Reshaping a nanobody interface against yeast TUM1

A helix-borne tryptophan stands out among the loops, hydrophobic patches and charged side chains of this site on TUM1, a sulfurtransferase from Saccharomyces cerevisiae. All structures and binding effects described here were predicted by computation, and none was measured.

The target: MPLFDLISPKAFVKLVASEKVHRIVPVDATWYLPSWKLDNKVDFLTKPRIPNSIFFDIDAISDKKSPYPHMFPTKKVFDDAMSNLGVQKDDILVVYDRVGNFSSPRCAWTLGVMGHPKVYLLNNFNQYREFKYPLDSSKVAAFSPYPKSHYESSESFQDKEIVDYEEMFQLVKSGELAKKFNAFDARSLGRFEGTEPEPRSDIPSGHIPGTQPLPYGSLLDPETKTYPEAGEAIHATLEKALKDFHCTLDPSKPTICSCGTGVSGVIIKTALELAGVPNVRLYDGSWTEWVLKSGPEWIAENRD

The starting nanobody: QVQLQESGGGLVQPGGSLRLSCAASGFTFSDYWMYWVRQAPEKGLEWVSTISSGGSETYYKDSVKGRFTVSRDNAKNTLYLQMNSLKPEDAAQYYCAAGFEDYWQFSDYRGQGTQVTVSS

Residues are numbered sequentially along each chain, not by an antibody scheme. Each round altered the running best and was judged against it.

Round 1 tried Y32F+G54S. Binder Y32, in CDR1, had no steady target contact, while G54, in CDR2, made a backbone hydrogen bond to target E196. The predicted effect on binding was to reduce it sharply, and the starting design stayed. The variant could not be placed reliably on the target, so its contacts offered no explanation.

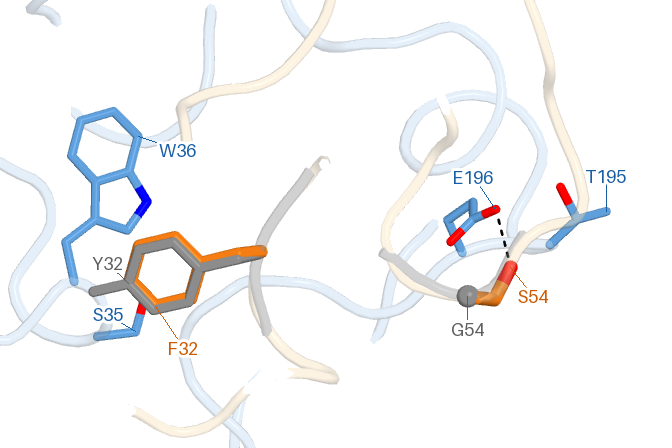
G54S+Y32F near target S35, W36, T195 and E196, with the old binder laid onto the new pose, old side chains gray, new ones orange and target residues blue. The close-ups each come from a single predicted structure, whose polar contacts are dashed; the discussion ignores those that don't recur across predictions.

Round 2 introduced A98R at a CDR3 position without steady target contact. It tended to leave modelled binding alone and was dropped. The arginine found no partner either, which probably explained why its added length and charge mattered so little.

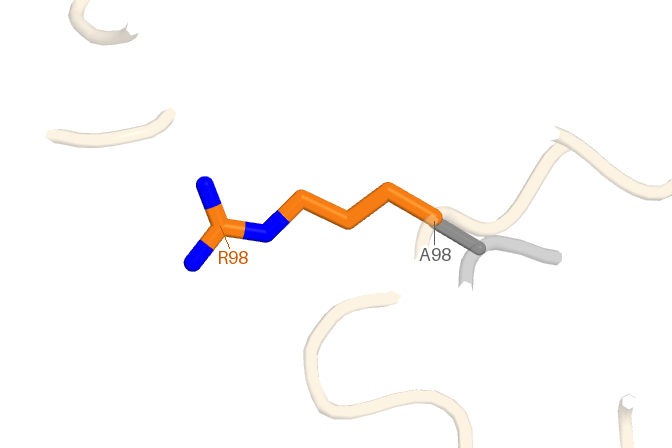
A98R, with no target residue close enough to draw.

Round 3 combined D31T+G54S+D102E. In CDR1, D31 grazed target P197; G54 bonded to E196; and in CDR3, D102 held target K225 through a salt bridge and a backbone hydrogen bond. The computed interface bound slightly better, making this the running best. T31 rested against P197, and S54 added packing and another hydrogen bond with E196. E102 lost the salt bridge but reached target G217. Threonine's methyl group may have suited the proline ring, and serine's hydroxyl the carboxylate, but no substitution could be credited alone.

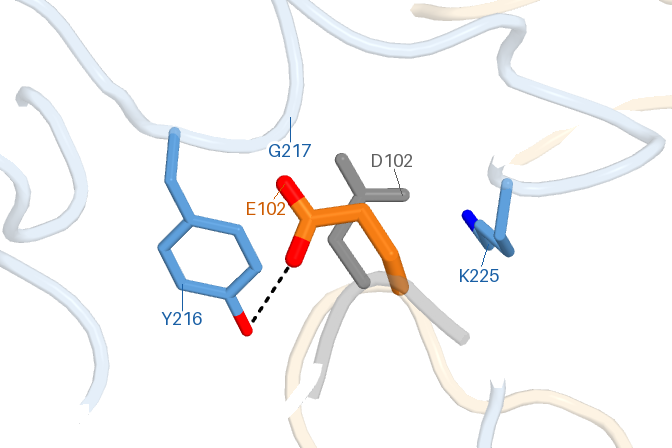
D102E beside target Y216, G217 and K225.

Round 4 tested S54V+E57W+E101H. Binder S54 bonded to E196. E57, in CDR2, lay against target S188, L189, P215 and F245 and bonded to the L189 backbone. E101, in CDR3, paired with target R191 and bonded to Y216. In silico, the trio lowered affinity greatly and was discarded. No trustworthy pose emerged, so lost polar bonds and crowding by tryptophan remained only possible causes.

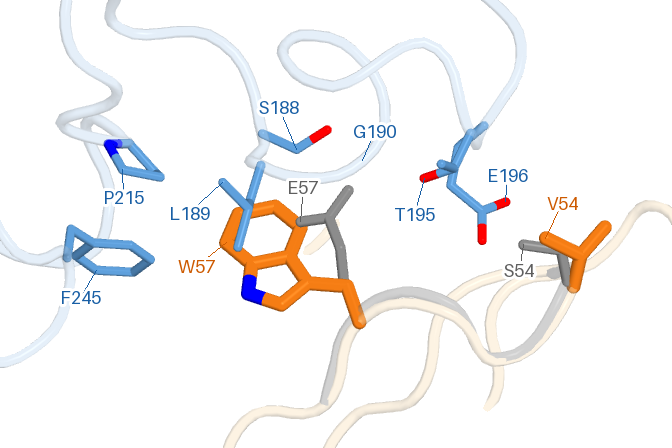
E57W+S54V, with the old binder laid onto the new pose, near target S188, L189, E196, P215 and F245.

Round 5 applied S54G+E102D+F106Y. Binder S54 engaged E196, E102 touched G217 and K225, and F106, in CDR3, nestled against target W36, L38 and V99. The set was predicted to favor complex formation slightly and became the running best. G54 kept only its backbone bond, D102 recovered the salt bridge, and Y106 added packing on target Y32 and a hydrogen bond to the R98 backbone. Together, the CDR3 gains may have outweighed the lost serine contacts.

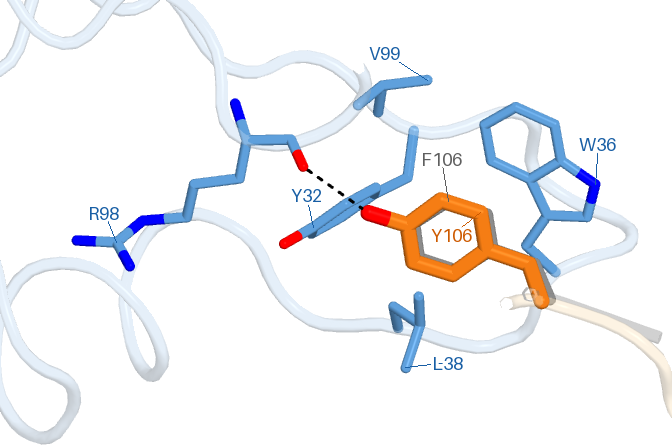
F106Y among target Y32, W36, L38, R98 and V99.

Round 6 made F100M+Y103K in CDR3. F100 leaned on target S35 and W36, while Y103 contacted target W36, V99, F102, Y216 and K225. What this did to predicted binding was reduce it severely, and the pair was rejected. M100 kept a backbone bond to W36 but stopped packing there. K103 retained only the W36 and V99 packing and brought a positive charge near K225, while neighboring binder residues lost hydrogen bonds. Lost aromatic surface and repulsion were both plausible causes.

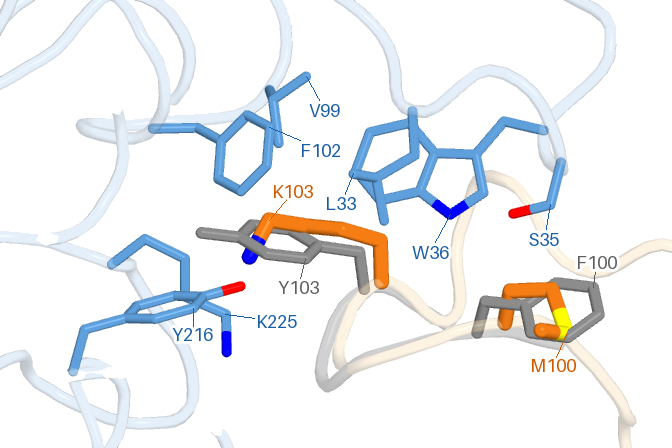
Y103K+F100M near target S35, W36, V99, F102, Y216 and K225.

Round 7 considered D108E, at a CDR3 aspartate that only brushed target S35. It tended to leave computed binding unchanged and was not kept. The longer glutamate formed a salt bridge with target K37, but the cost of shedding water may have offset that attraction.

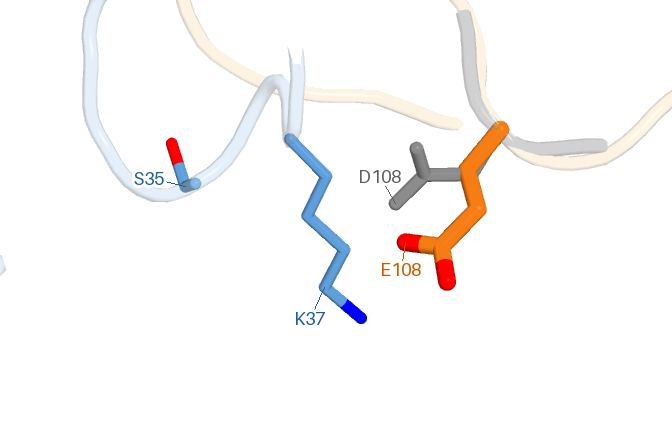
D108E beside target S35 and K37.

Round 8 paired Y32F+D108E, with binder Y32 lacking a steady partner and D108 skimming S35. The modelled interface bound about the same, so the running best stood. The K37 bridge reappeared and F32 stayed out of contact, suggesting that the missing hydroxyl mattered little here.

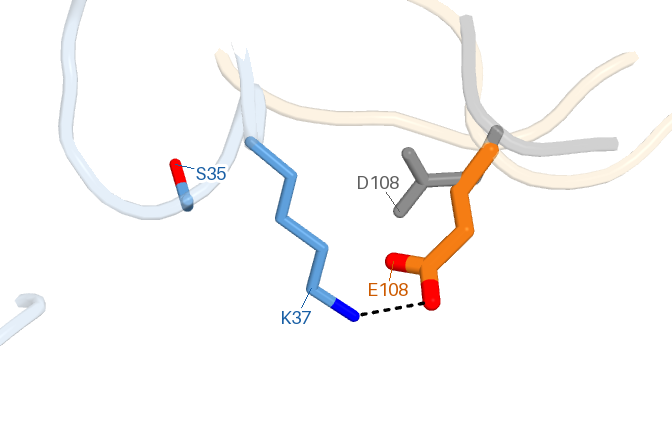
D108E in the paired variant, with target S35 and K37.

Round 9 tried Y32F+G54S+D108E. Binder Y32 and D108 had little or no contact, and G54 had its backbone bond to E196. In silico, affinity rose, and all three substitutions entered the running best. E108 bridged to K37, S54 added a hydrogen bond to E196, and both S54 and binder S53 packed against that glutamate. Only G54S distinguished this variant from round 8, so it earned the credit in this background, probably by offering the carboxylate a small donor. Yet Y32F+G54S had fared badly in round 1, without T31, Y106 and E108. The contacts did not explain that dependence on context.

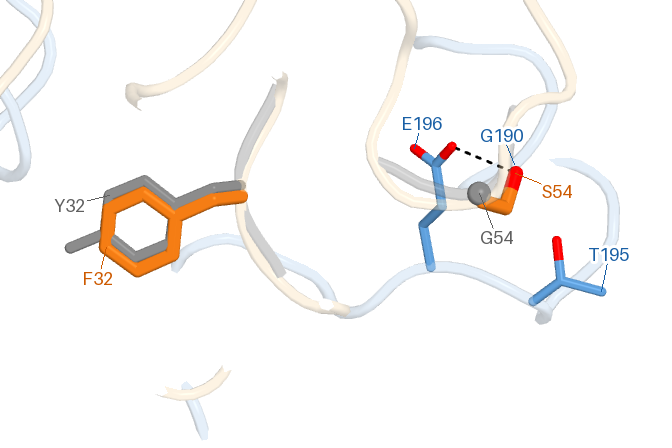
G54S+Y32F, with target G190, T195 and E196.

Round 10 tested F32Y+F100H+Y106F. Binder F32 had no steady contact, F100 touched S35 and made a backbone bond to W36, and Y106 packed on W36, L38 and V99 while bonding to R98. Predicted complex formation was essentially unaffected, and nothing was carried forward. H100 preserved both contacts, while F106 lost the R98 bond but touched target Y32. Keeping rings at both positions may have been enough.

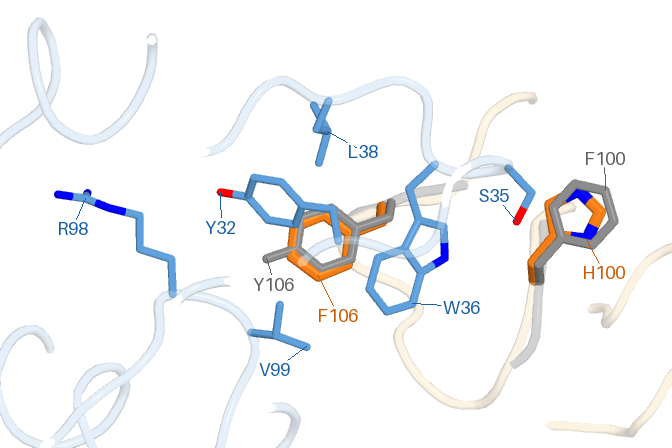
Y106F+F100H among target Y32, S35, W36, L38, R98 and V99.

Round 11 introduced F32Y+T58I+Y106F. Neither binder F32 nor T58, in CDR2, had a steady partner, and Y106 sat in its hydrophobic patch, bonded to R98. The variant did essentially nothing to predicted binding and was set aside. Binder Y32 and I58 made no lasting contact, and F106 again packed without the bond, hinting that the ring mattered more than its hydroxyl.

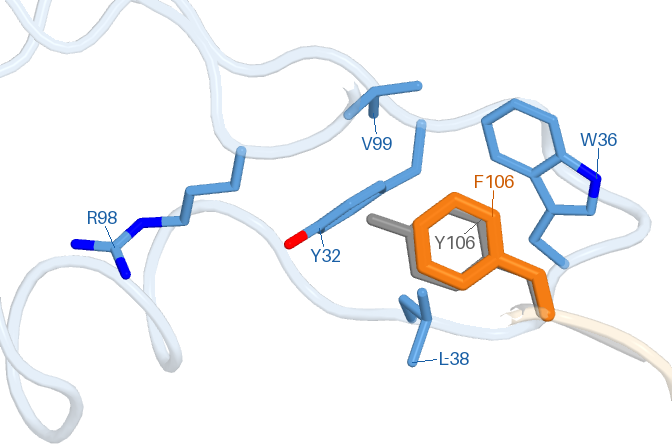
Y106F beside target Y32, W36, L38, R98 and V99.

Round 12 considered S56H in CDR2, where serine touched target L189 and bonded to the G190 backbone. It tended to leave modelled binding alone and was not adopted. H56 bonded to target E193 instead. Binder S52 and S54 lost their bonds to E196 while binder W33 gained one, so the exchanges may have balanced.

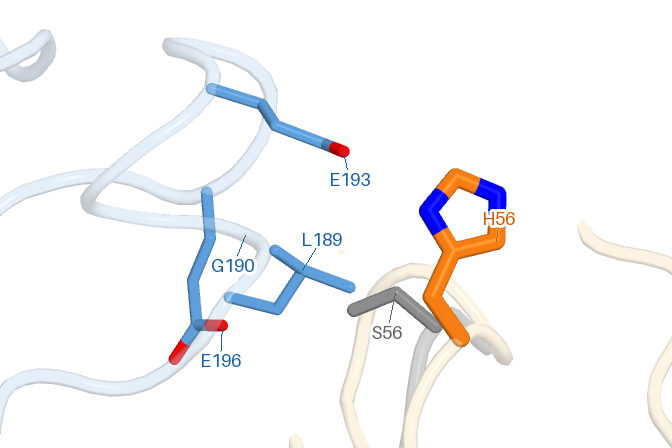
S56H near target L189, G190, E193 and E196.

Round 13 made Y59S, at a CDR2 tyrosine lying against target G217 and P222. The computed interface bound worse, and tyrosine stayed. S59 reached only P222, and binder S52 and S53 lost hydrogen bonds to E196, although CDR3 gained contacts. The large ring likely both covered target surface and steadied CDR2.

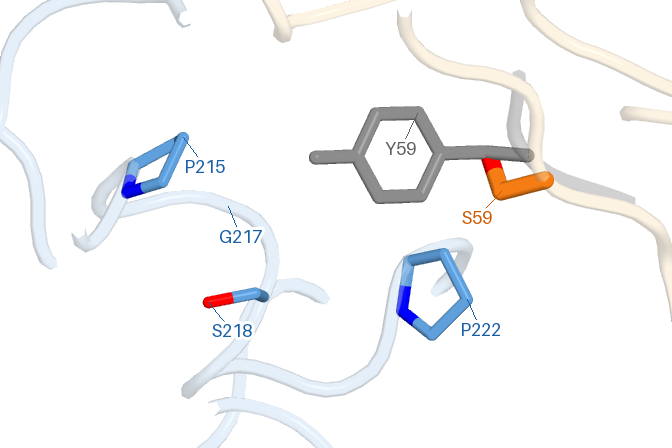
Y59S beside target P215, G217, S218 and P222.

Round 14 combined F32Y+D102E+Y106F. Binder F32 had no steady partner, D102 held K225, and Y106 had its packing and R98 bond. The set was predicted to disfavor complex formation slightly and was dropped. E102 kept both K225 interactions and touched G217, while F106 lost the R98 bond. Rounds 10 and 11 had tolerated the other two substitutions, casting some suspicion on the longer acid, but the contacts gave no clear cause.

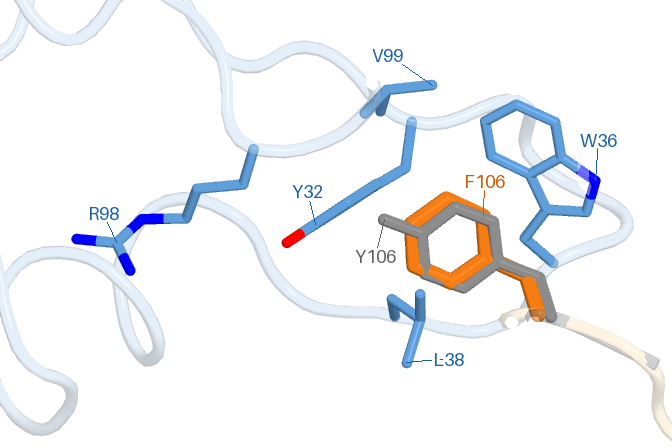
Y106F with target Y32, W36, L38, R98 and V99.

The overall best came from round 9. It carried D31T+Y32F+G54S+F106Y+D108E and was predicted to bind far better than the start, with a confidently modelled interface.

Its sequence: QVQLQESGGGLVQPGGSLRLSCAASGFTFSTFWMYWVRQAPEKGLEWVSTISSSGSETYYKDSVKGRFTVSRDNAKNTLYLQMNSLKPEDAAQYYCAAGFEDYWQYSEYRGQGTQVTVSS

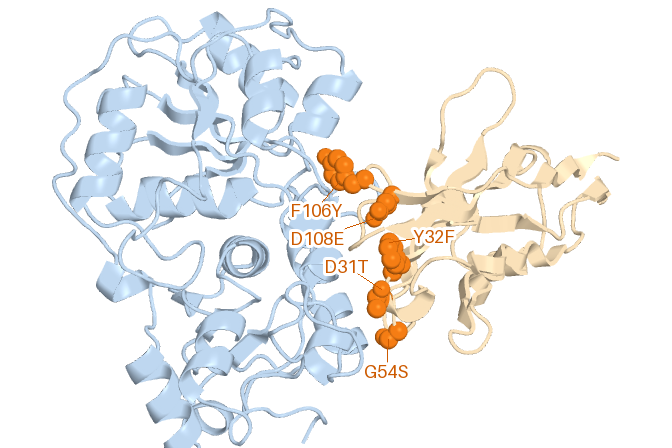
The final complex, with the target pale blue, the binder pale orange and side chains that differ from the start as orange spheres.

The predictions favored an aromatic CDR3 against the target patch around W36 and V99: a ring at binder position 100, tyrosine at 103, and tyrosine or phenylalanine at 106. Binder acids met target bases, E101 with R191 and D102 with K225, though the bridge from E108 to K37 brought no gain alone. In CDR2, the favored design had serines at 52 to 54 around target E196, with the benefit of S54 depending on context, plus E57 at the L189 backbone and a large ring at 59 over G217 and P222. The predictions argued against shrinking Y59, against replacing the rings at 100 and 103 together while placing a positive charge near K225, and against exchanging the polar residues at 54, 57 and 101 for bulkier ones all at once.